A glutamate stands out on one helix of the target, a Pseudomonas phage tail assembly chaperone: it places a negative charge beside a strip of nonpolar side chains. A nanobody binder lies across this strip.

Target sequence: MSFAVRNDGQGWRPVSGPENVGADEWYCVGIPPDPVPLPLTEEELAASERSYRDKELARGVWLRDRHRDQLEIVMVTTLSAEQFTQLLVYMQALREWPQSPHFPDSQYRPVAPSWVTEQTEQTEQTE

Starting binder: QVQLQESGGGLVQPGGSLRLSCAASGDISRIVLMGWYRQAPGHQRELVAVKVGDYDLIYTESVKGRFTISRDNARKMVYLQMNSLKPEDTAVYYCNAQKFVFSGGGLEIADYWGQGTQVTVSS

The predicted pose of the binder on its target:
């Protein structure tokens, strides 16, 4: 079976011979390549980055509120003072992310403190 | 590009009070926190207090209840109120600011330091 494969990588269609291939296609005998996904639009990338930022802020708020609650009842806090400062700085960096000249390029997201993922996993297990 | 100037240090008797001031000038946009460090002779510099957002964080246990940190946003000033001073509080006190900067690698944090102000508590 033969195919006309789109030069842009977005798909293929069966054809009876090379004479049936369009100008923006190439003739393929055998298994045609898998389609290449379309790139996201600028608007879709920005929406995705805002969604990421909002999720990370919600995580940060939870950790911040736990720390305050622990202090209020004179409990040994789960986060050290240094970790709590890092958290607050990270949350502010997230609030500023959409104003970055690099937004919405995900390579330039604010970087979470290394300990945040471990603390979130422990929290999910104990809730 | 941030300049920090401390003031308010001096000689005081035990039990006395001092208020340290730090003025920030220059490119002060994106300052995320300001704080105070101190260094006594023969000791490492230690973090005393930090103002980040609405949070006041006292790091040195021995000064809790005696020192408070505050900020005047209109004047871009941060203060350290030091009450019930003790001889062990004798040190050079340094103002610190951390600022977000954009670089080729994204968002980074830069530290800025003042020259220091001497606090001497002697009986």
């Amino acid at each position: 079976m033969s195919f006309a494969v789109r030069n842009d990588g977005q798909g293929w269609r069966p054809v009876s011979g090379p004479e049936n291939v369009g100008a923006d296609e190439w003739y393929c005998v055998g298994i045609p390549p898998d389609p290449v996904p379309l790139p996201l639009t600028e608007e879709e990338l920005a929406a995705s980055e805002r969604s990421y930022r909002d999720k990370e802020l919600a995580r940060g708020v939870w950790l911040r509120d736990r720390h305050r609650d622990q202090l209020e009842i004179v409990m040994v806090t789960t986060l050290s003072a240094e970790q709590f400062t890092q958290l607050l700085v990270y949350m502010q960096a997230l609030r500023e992310w959409p104003q970055s000249p690099h937004f919405p390029d995900s390579q330039y997201r604010p970087v979470a403190p290394s300990w945040v993922t471990e603390q979130t996993e422990q929290t999910e297990q104990t809730e | 590009q941030v300049q920090l100037q401390e003031s308010g240090g001096g000689l005081v008797q035990p039990g006395g009070s001092l208020r340290l001031s730090c003025a920030a000038s220059g490119d002060i946009s994106r300052i995320v926190l300001m704080g105070w460090y101190r260094q006594a002779p023969g000791h490492q510099r230690e973090l005393v207090a930090v103002k980040v957002g609405d949070y006041d964080l006292i790091y040195t246990e021995s000064v809790k209840g005696r020192f408070t940190i505050s900020r005047d946003n209109a004047r871009k000033m941060v203060y350290l109120q030091m009450n019930s001073l003790k001889p062990e509080d004798t040190a050079v006190y340094y103002c610190n600011a951390q600022k977000f900067v954009f670089s080729g690698g994204g968002l980074e944090i830069a530290d800025y330091w003042g020259q220091g102000t001497q606090v001497t508590v002697s009986s």

All structures and outcomes here are computed predictions, and none comes from an experiment. Numbering runs sequentially along each chain, without an antibody scheme. Substituted positions belong to the binder, and the residues they touch to the target. Each round is compared with the parent, the best design so far, which changes only when a variant outperforms it.

## Round 1

Q: How do V to I at position 32 and G to H at position 105 alter recognition? In CDR1, V32 rests against V89 and Q92; in CDR3, G105 grazes Y108.

A: Predicted recognition is essentially unchanged. I32 keeps only V89, and H105 merely brushes H102 and Y108, so the added bulk apparently buys little.

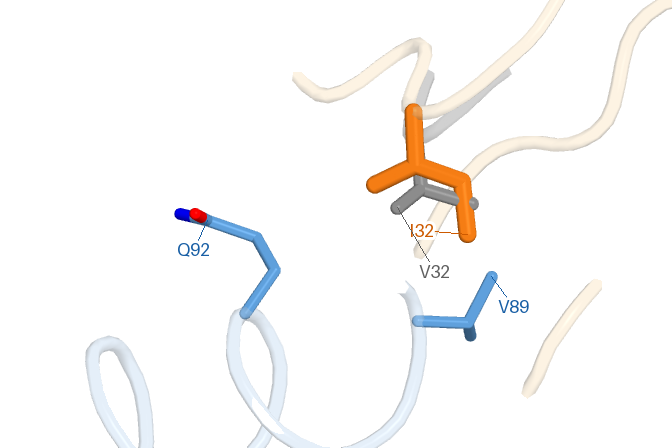
V to I at position 32 beside V89 and Q92, with the old side chain gray, the new orange and target residues blue. Here and below, any dashes link polar atoms that lie close in one sampled model; the description keeps to bonds found in a majority of the models.

## Round 2

Q: A colleague expects F to R at position 100 and G to S at position 104 to weaken binding; do you agree? F100 covers V89, Q92, A93 and the glutamate, E96; G104 skims Y108.

A: Yes, predicted binding is far poorer, with no reliable pose. Arginine could pair with E96, but probably suits the surrounding nonpolar surface badly.

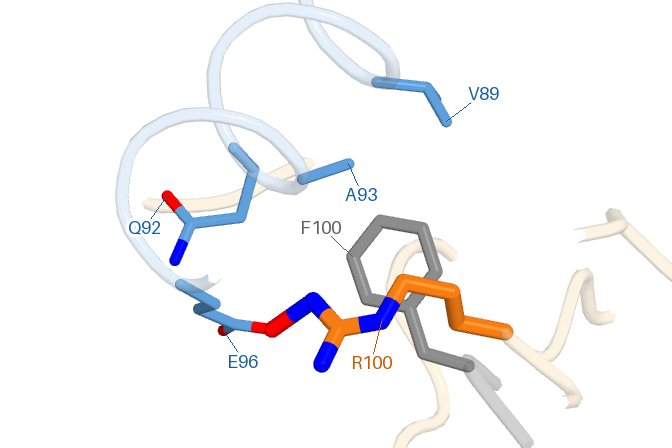
F to R at position 100, with target V89, Q92, A93 and E96.

## Round 3

Q: Are V to L at position 32 and G to L at position 106 likely to make the binder stickier? V32 meets V89 and Q92; G106 grazes H102 and Y108.

A: No, likely far less sticky, and the placement becomes uncertain. Losing glycine may disturb the shape of CDR3, though either leucine could be responsible.

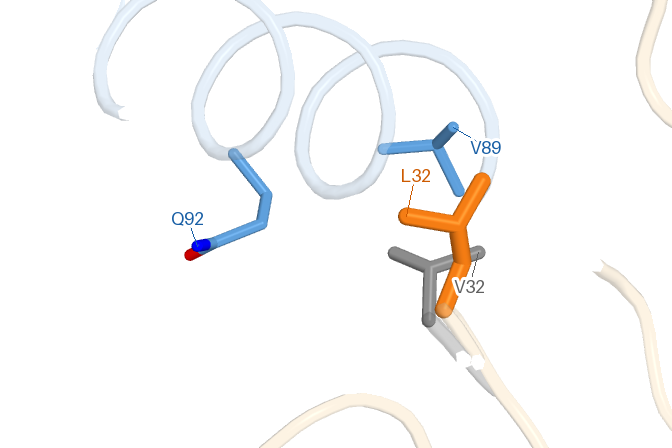
V to L at position 32, overlaid on the parent's pose, with target V89 and Q92.

## Round 4

Q: How do R to Y at position 30 and G to L at position 106 affect recognition? R30 forms a salt bridge with E96; G106 brushes H102 and Y108.

A: Predicted recognition worsens sharply, leaving no dependable pose. Tyrosine cannot supply the charge, and the recurrence of L106 casts suspicion on it too.

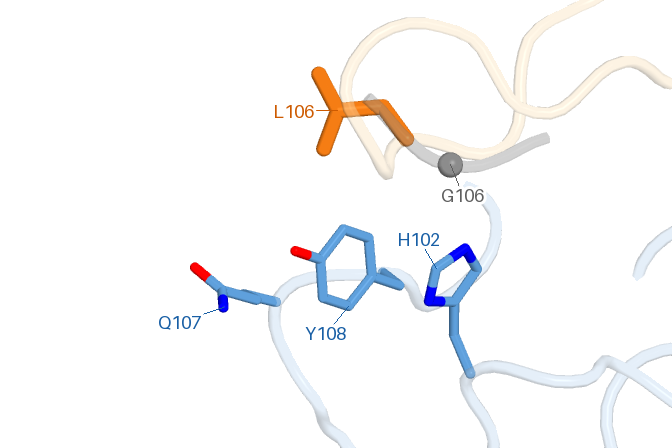
G to L at position 106, with target H102, Q107 and Y108.

## Round 5

Q: Is my colleague right that V to A at position 52 and L to F at position 107 weaken binding? V52, in CDR2, leans on L88, and L107 on A93.

A: Yes, predicted binding is weaker, with the pose unresolved. Alanine may fall short of L88, or the rigid ring may fit poorly near A93.

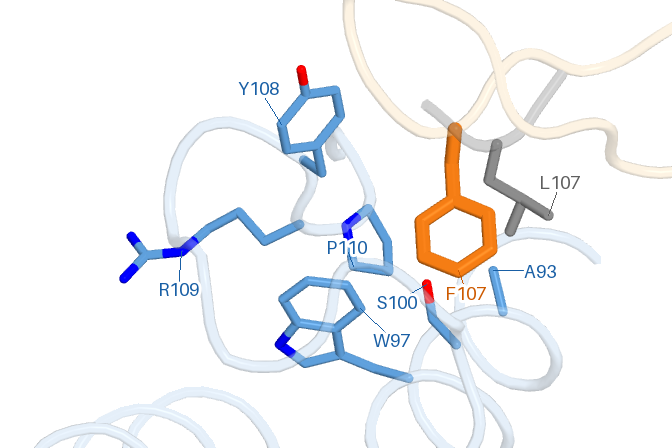
L to F at position 107, with target residues including A93, W97 and P110.

## Round 6

Q: Should F to S at position 100 and G to T at position 106 make the binder stickier? F100 spans V89, Q92, A93 and E96; G106 skims H102 and Y108.

A: No, likely much less sticky, with no settled placement. Serine gives up a broad nonpolar surface, and threonine may strain the loop.

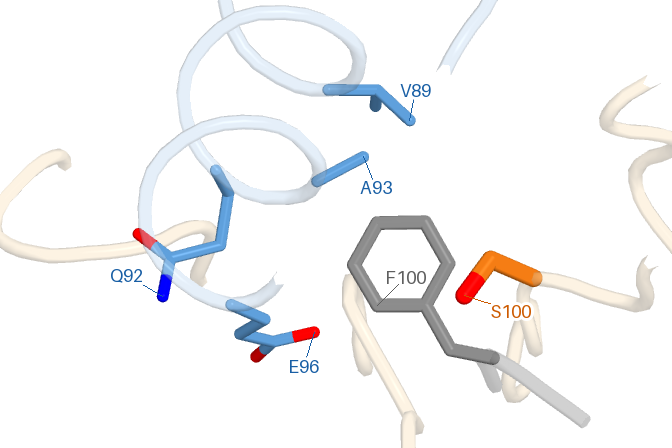
F to S at position 100, with target V89, Q92, A93 and E96.

## Round 7

Q: How does recognition respond to V to N at position 32 and G to N at position 106? The valine contacts V89 and Q92; the glycine hardly reaches H102 and Y108.

A: Predicted recognition falls steeply, and no clear pose emerges. A polar amide may suit V89 poorly, but the two effects cannot be separated.

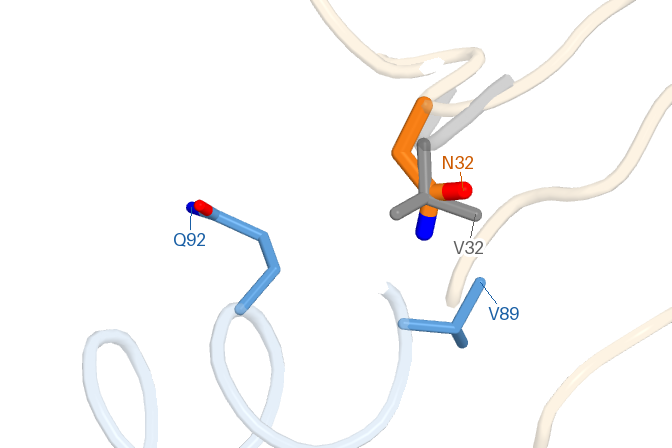
V to N at position 32, with target V89 and Q92.

## Round 8

Q: Do G to S at position 104 and L to M at position 107 weaken binding, as my colleague thinks? G104 grazes Y108; L107 sits against A93.

A: No, predicted binding is stronger, and this variant becomes the parent. S104 only brushes H102 and Y108, while M107 reaches both A93 and E96. Methionine's flexible chain plausibly follows the helix better, although serine may contribute.

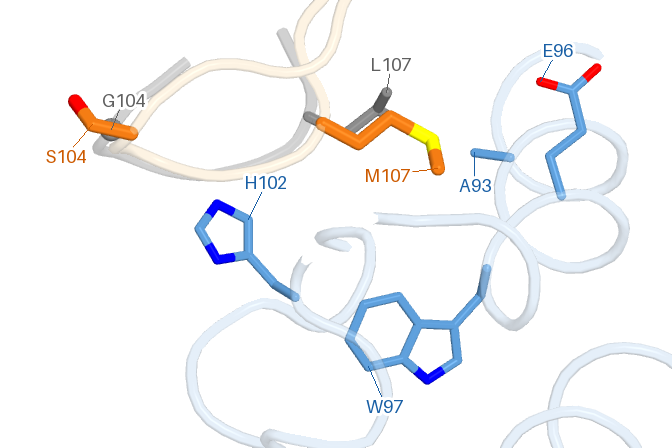
L to M at position 107 and G to S at position 104, with target A93, E96, W97 and H102.

## Round 9

Q: Are L to N at position 57 and S to Y at position 103 likely to add stickiness? L57 lies against F84 and T85; the backbone of S103 hydrogen-bonds to H102.

A: No, the variant is likely less sticky. Y103 keeps the backbone bond, but N57 loses steady contact, and binder Y55 leaves R64, F84 and L88. A new salt bridge from binder D56 to R68 apparently cannot offset the lost packing.

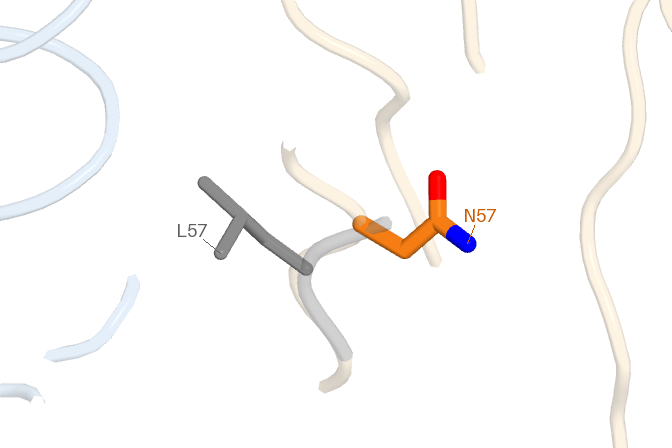
L to N at position 57, with the parent overlaid on the new pose and no target residue near enough to draw.

## Round 10

Q: How do Y to V at position 55 and F to S at position 100 alter recognition? Y55 touches R64, F84 and L88; F100 covers V89, Q92, A93 and E96.

A: Predicted recognition worsens and the pose shifts. V55 has no lasting contact, and S100 on the binder hydrogen-bonds to E96, probably a poor exchange for nonpolar packing.

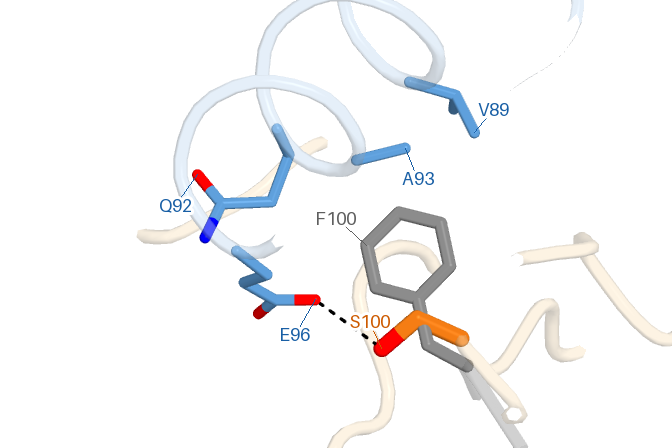
F to S at position 100, with target V89, Q92, A93 and E96.

## Round 11

Q: My colleague expects weaker binding from V to R at position 32 and G to Y at position 106; would you? V32 adjoins V89 and Q92; G106 skims H102 and Y108.

A: Yes, predicted binding is far weaker, with no trustworthy pose. Either large side chain might crowd the interface.

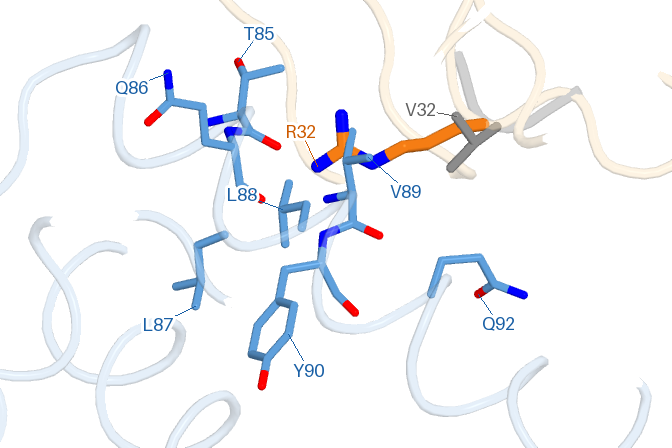
V to R at position 32, overlaid on the parent's pose, with target residues including L88, V89 and Q92.

## Round 12

Q: Should V to M at position 32 and Y to I at position 59 make the binder stickier? V32 meets V89 and Q92. Y59 touches A81 and E82, hydrogen-bonding to T85 and the A81 backbone.

A: No, likely less sticky. M32 keeps only V89, and I59 only A81. Losing tyrosine's hydrogen bonds may explain this, even though binder R30 regains its salt bridge with E96.

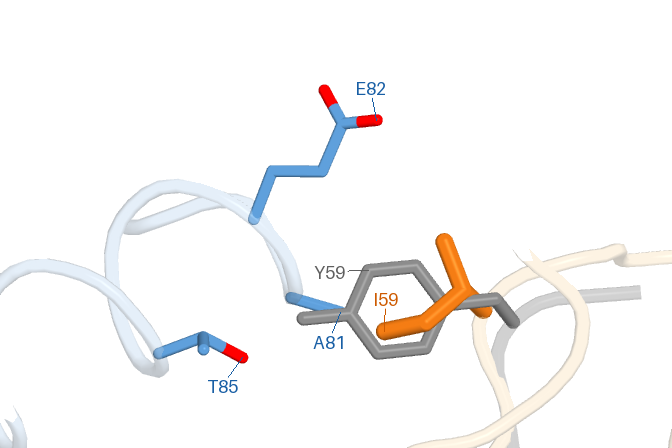
Y to I at position 59, with target A81, E82 and T85.

## Round 13

Q: What do F to Y at position 100 and S to N at position 104 do to recognition? F100 lies over V89, Q92, A93 and E96; S104 brushes H102 and Y108.

A: Predicted recognition worsens greatly, and the pose is uncertain. The added hydroxyl may be awkward to bury, though asparagine could equally unsettle the loop.

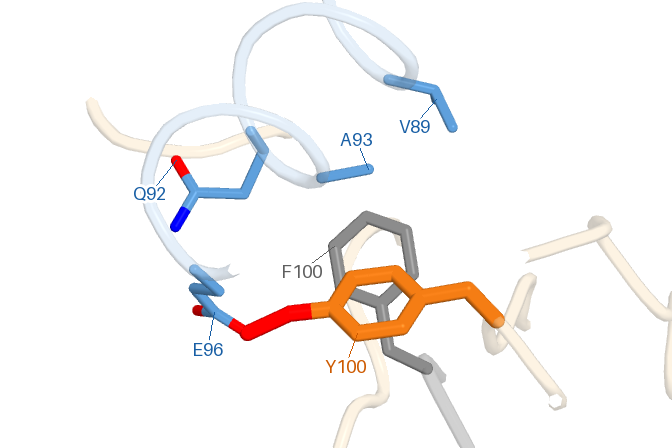
F to Y at position 100, with target V89, Q92, A93 and E96.

## Round 14

Q: Would you share my colleague's view that F to I at position 100 and S to T at position 104 weaken binding? F100 contacts V89, Q92, A93 and E96; S104 grazes H102 and Y108.

A: No, predicted binding is comparable, so the parent stays. I100 retains every partner except V89, the T104 backbone hydrogen-bonds to H102, and binder M107 reaches P110. Position 100 seems to need nonpolar character more than a ring.

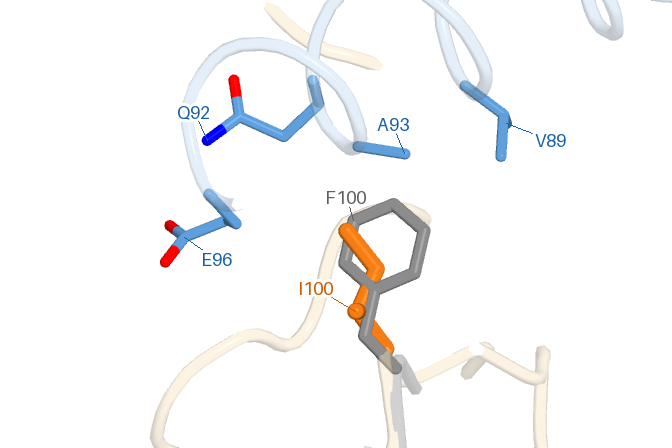
F to I at position 100, with target V89, Q92, A93 and E96.

## Round 15

Q: Are I to V at position 58 and G to P at position 106 likely to increase stickiness? I58 has no stable partner; G106 skims H102 and Y108.

A: Yes, likely stickier, and this is the new parent. V58 settles against A81 and F84, and P106 against V111. Binder D56 pairs with R68, while Y55 leaves R64 and F84. Proline may hold a turn that the other replacements at 106 could not, though V58 may share the credit.

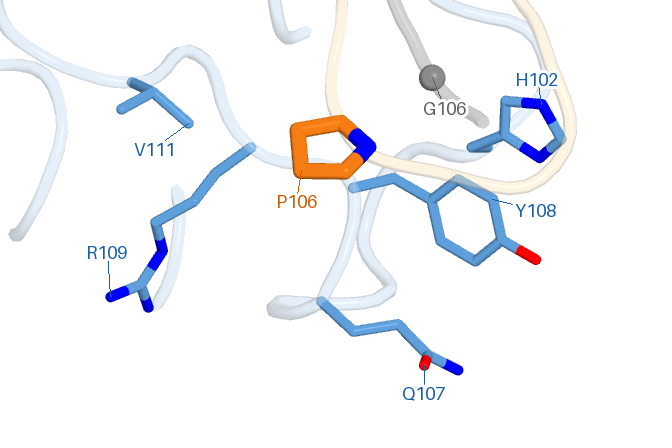
G to P at position 106, with target residues including H102, Y108 and V111.

## Round 16

Q: How do Y to E at position 55 and F to L at position 100 change recognition? Y55 now lacks steady contact; F100 touches Q92, A93 and E96.

A: Predicted recognition improves greatly, and both substitutions enter the parent. E55 has no steady partner either, L100 keeps A93 and E96, and binder M107 gains W97. The smaller leucine may let CDR3 settle, but these contacts do not explain so large a gain.

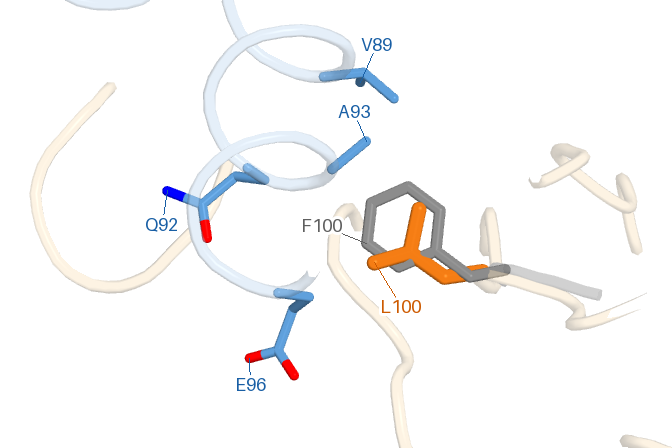
F to L at position 100, with target V89, Q92, A93 and E96.

## Round 17

Q: Is my colleague right to expect weaker binding from G to H at position 105 and I to T at position 109? G105 grazes Y108; I109 rests on V89.

A: No, predicted binding is similar, and the parent stays. H105 lies against Q107 and Y108, but T109 scarcely reaches V89 and binder S103 loses its bond to H102. Gains and losses appear to cancel.

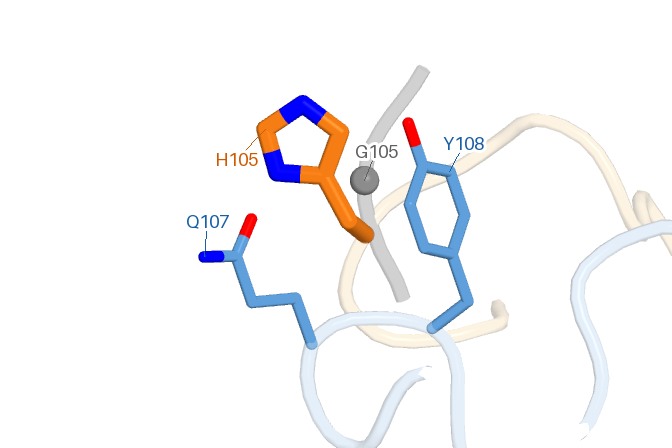
G to H at position 105, with target Q107 and Y108.

## What the target wants

The best design comes from round 16 and carries E55, V58, L100, S104, P106 and M107. It is predicted to bind far better than the start, with a confidently modelled interface.

Final binder: QVQLQESGGGLVQPGGSLRLSCAASGDISRIVLMGWYRQAPGHQRELVAVKVGDEDLVYTESVKGRFTISRDNARKMVYLQMNSLKPEDTAVYYCNAQKLVFSSGPMEIADYWGQGTQVTVSS

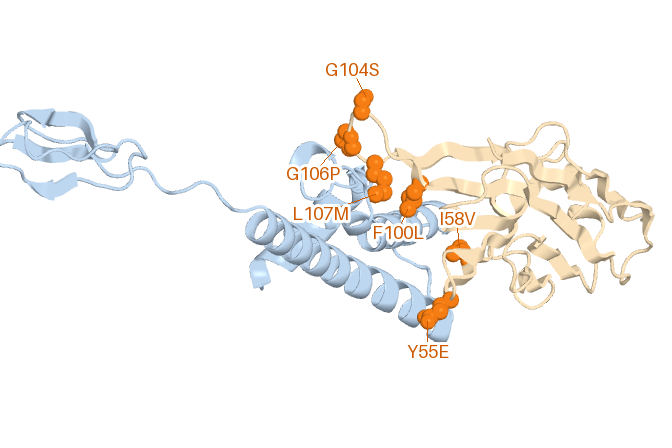
The final complex, with the target pale blue, the binder pale orange and changed side chains as orange spheres.

The predictions favor nonpolar side chains along the target's helix: binder V58 on A81 and F84, V52 on L88 and V89, L33 and I109 on V89, V32 on Q92, and L100 on A93 and E96. Flexible M107 bridges A93, W97 and P110. Against the target's loops, they favor F102 on S100 and P101, proline at 106 on V111, and backbone hydrogen bonds from S103 to H102 and from M107 to Y108. Acidic D56 supplies a salt bridge to R68.

They disfavor polar or charged residues at binder position 100, leucine, threonine, asparagine or tyrosine at 106, and trimming V52, L57 or Y59. Because every substitution comes with a partner, each of these preferences remains an inference.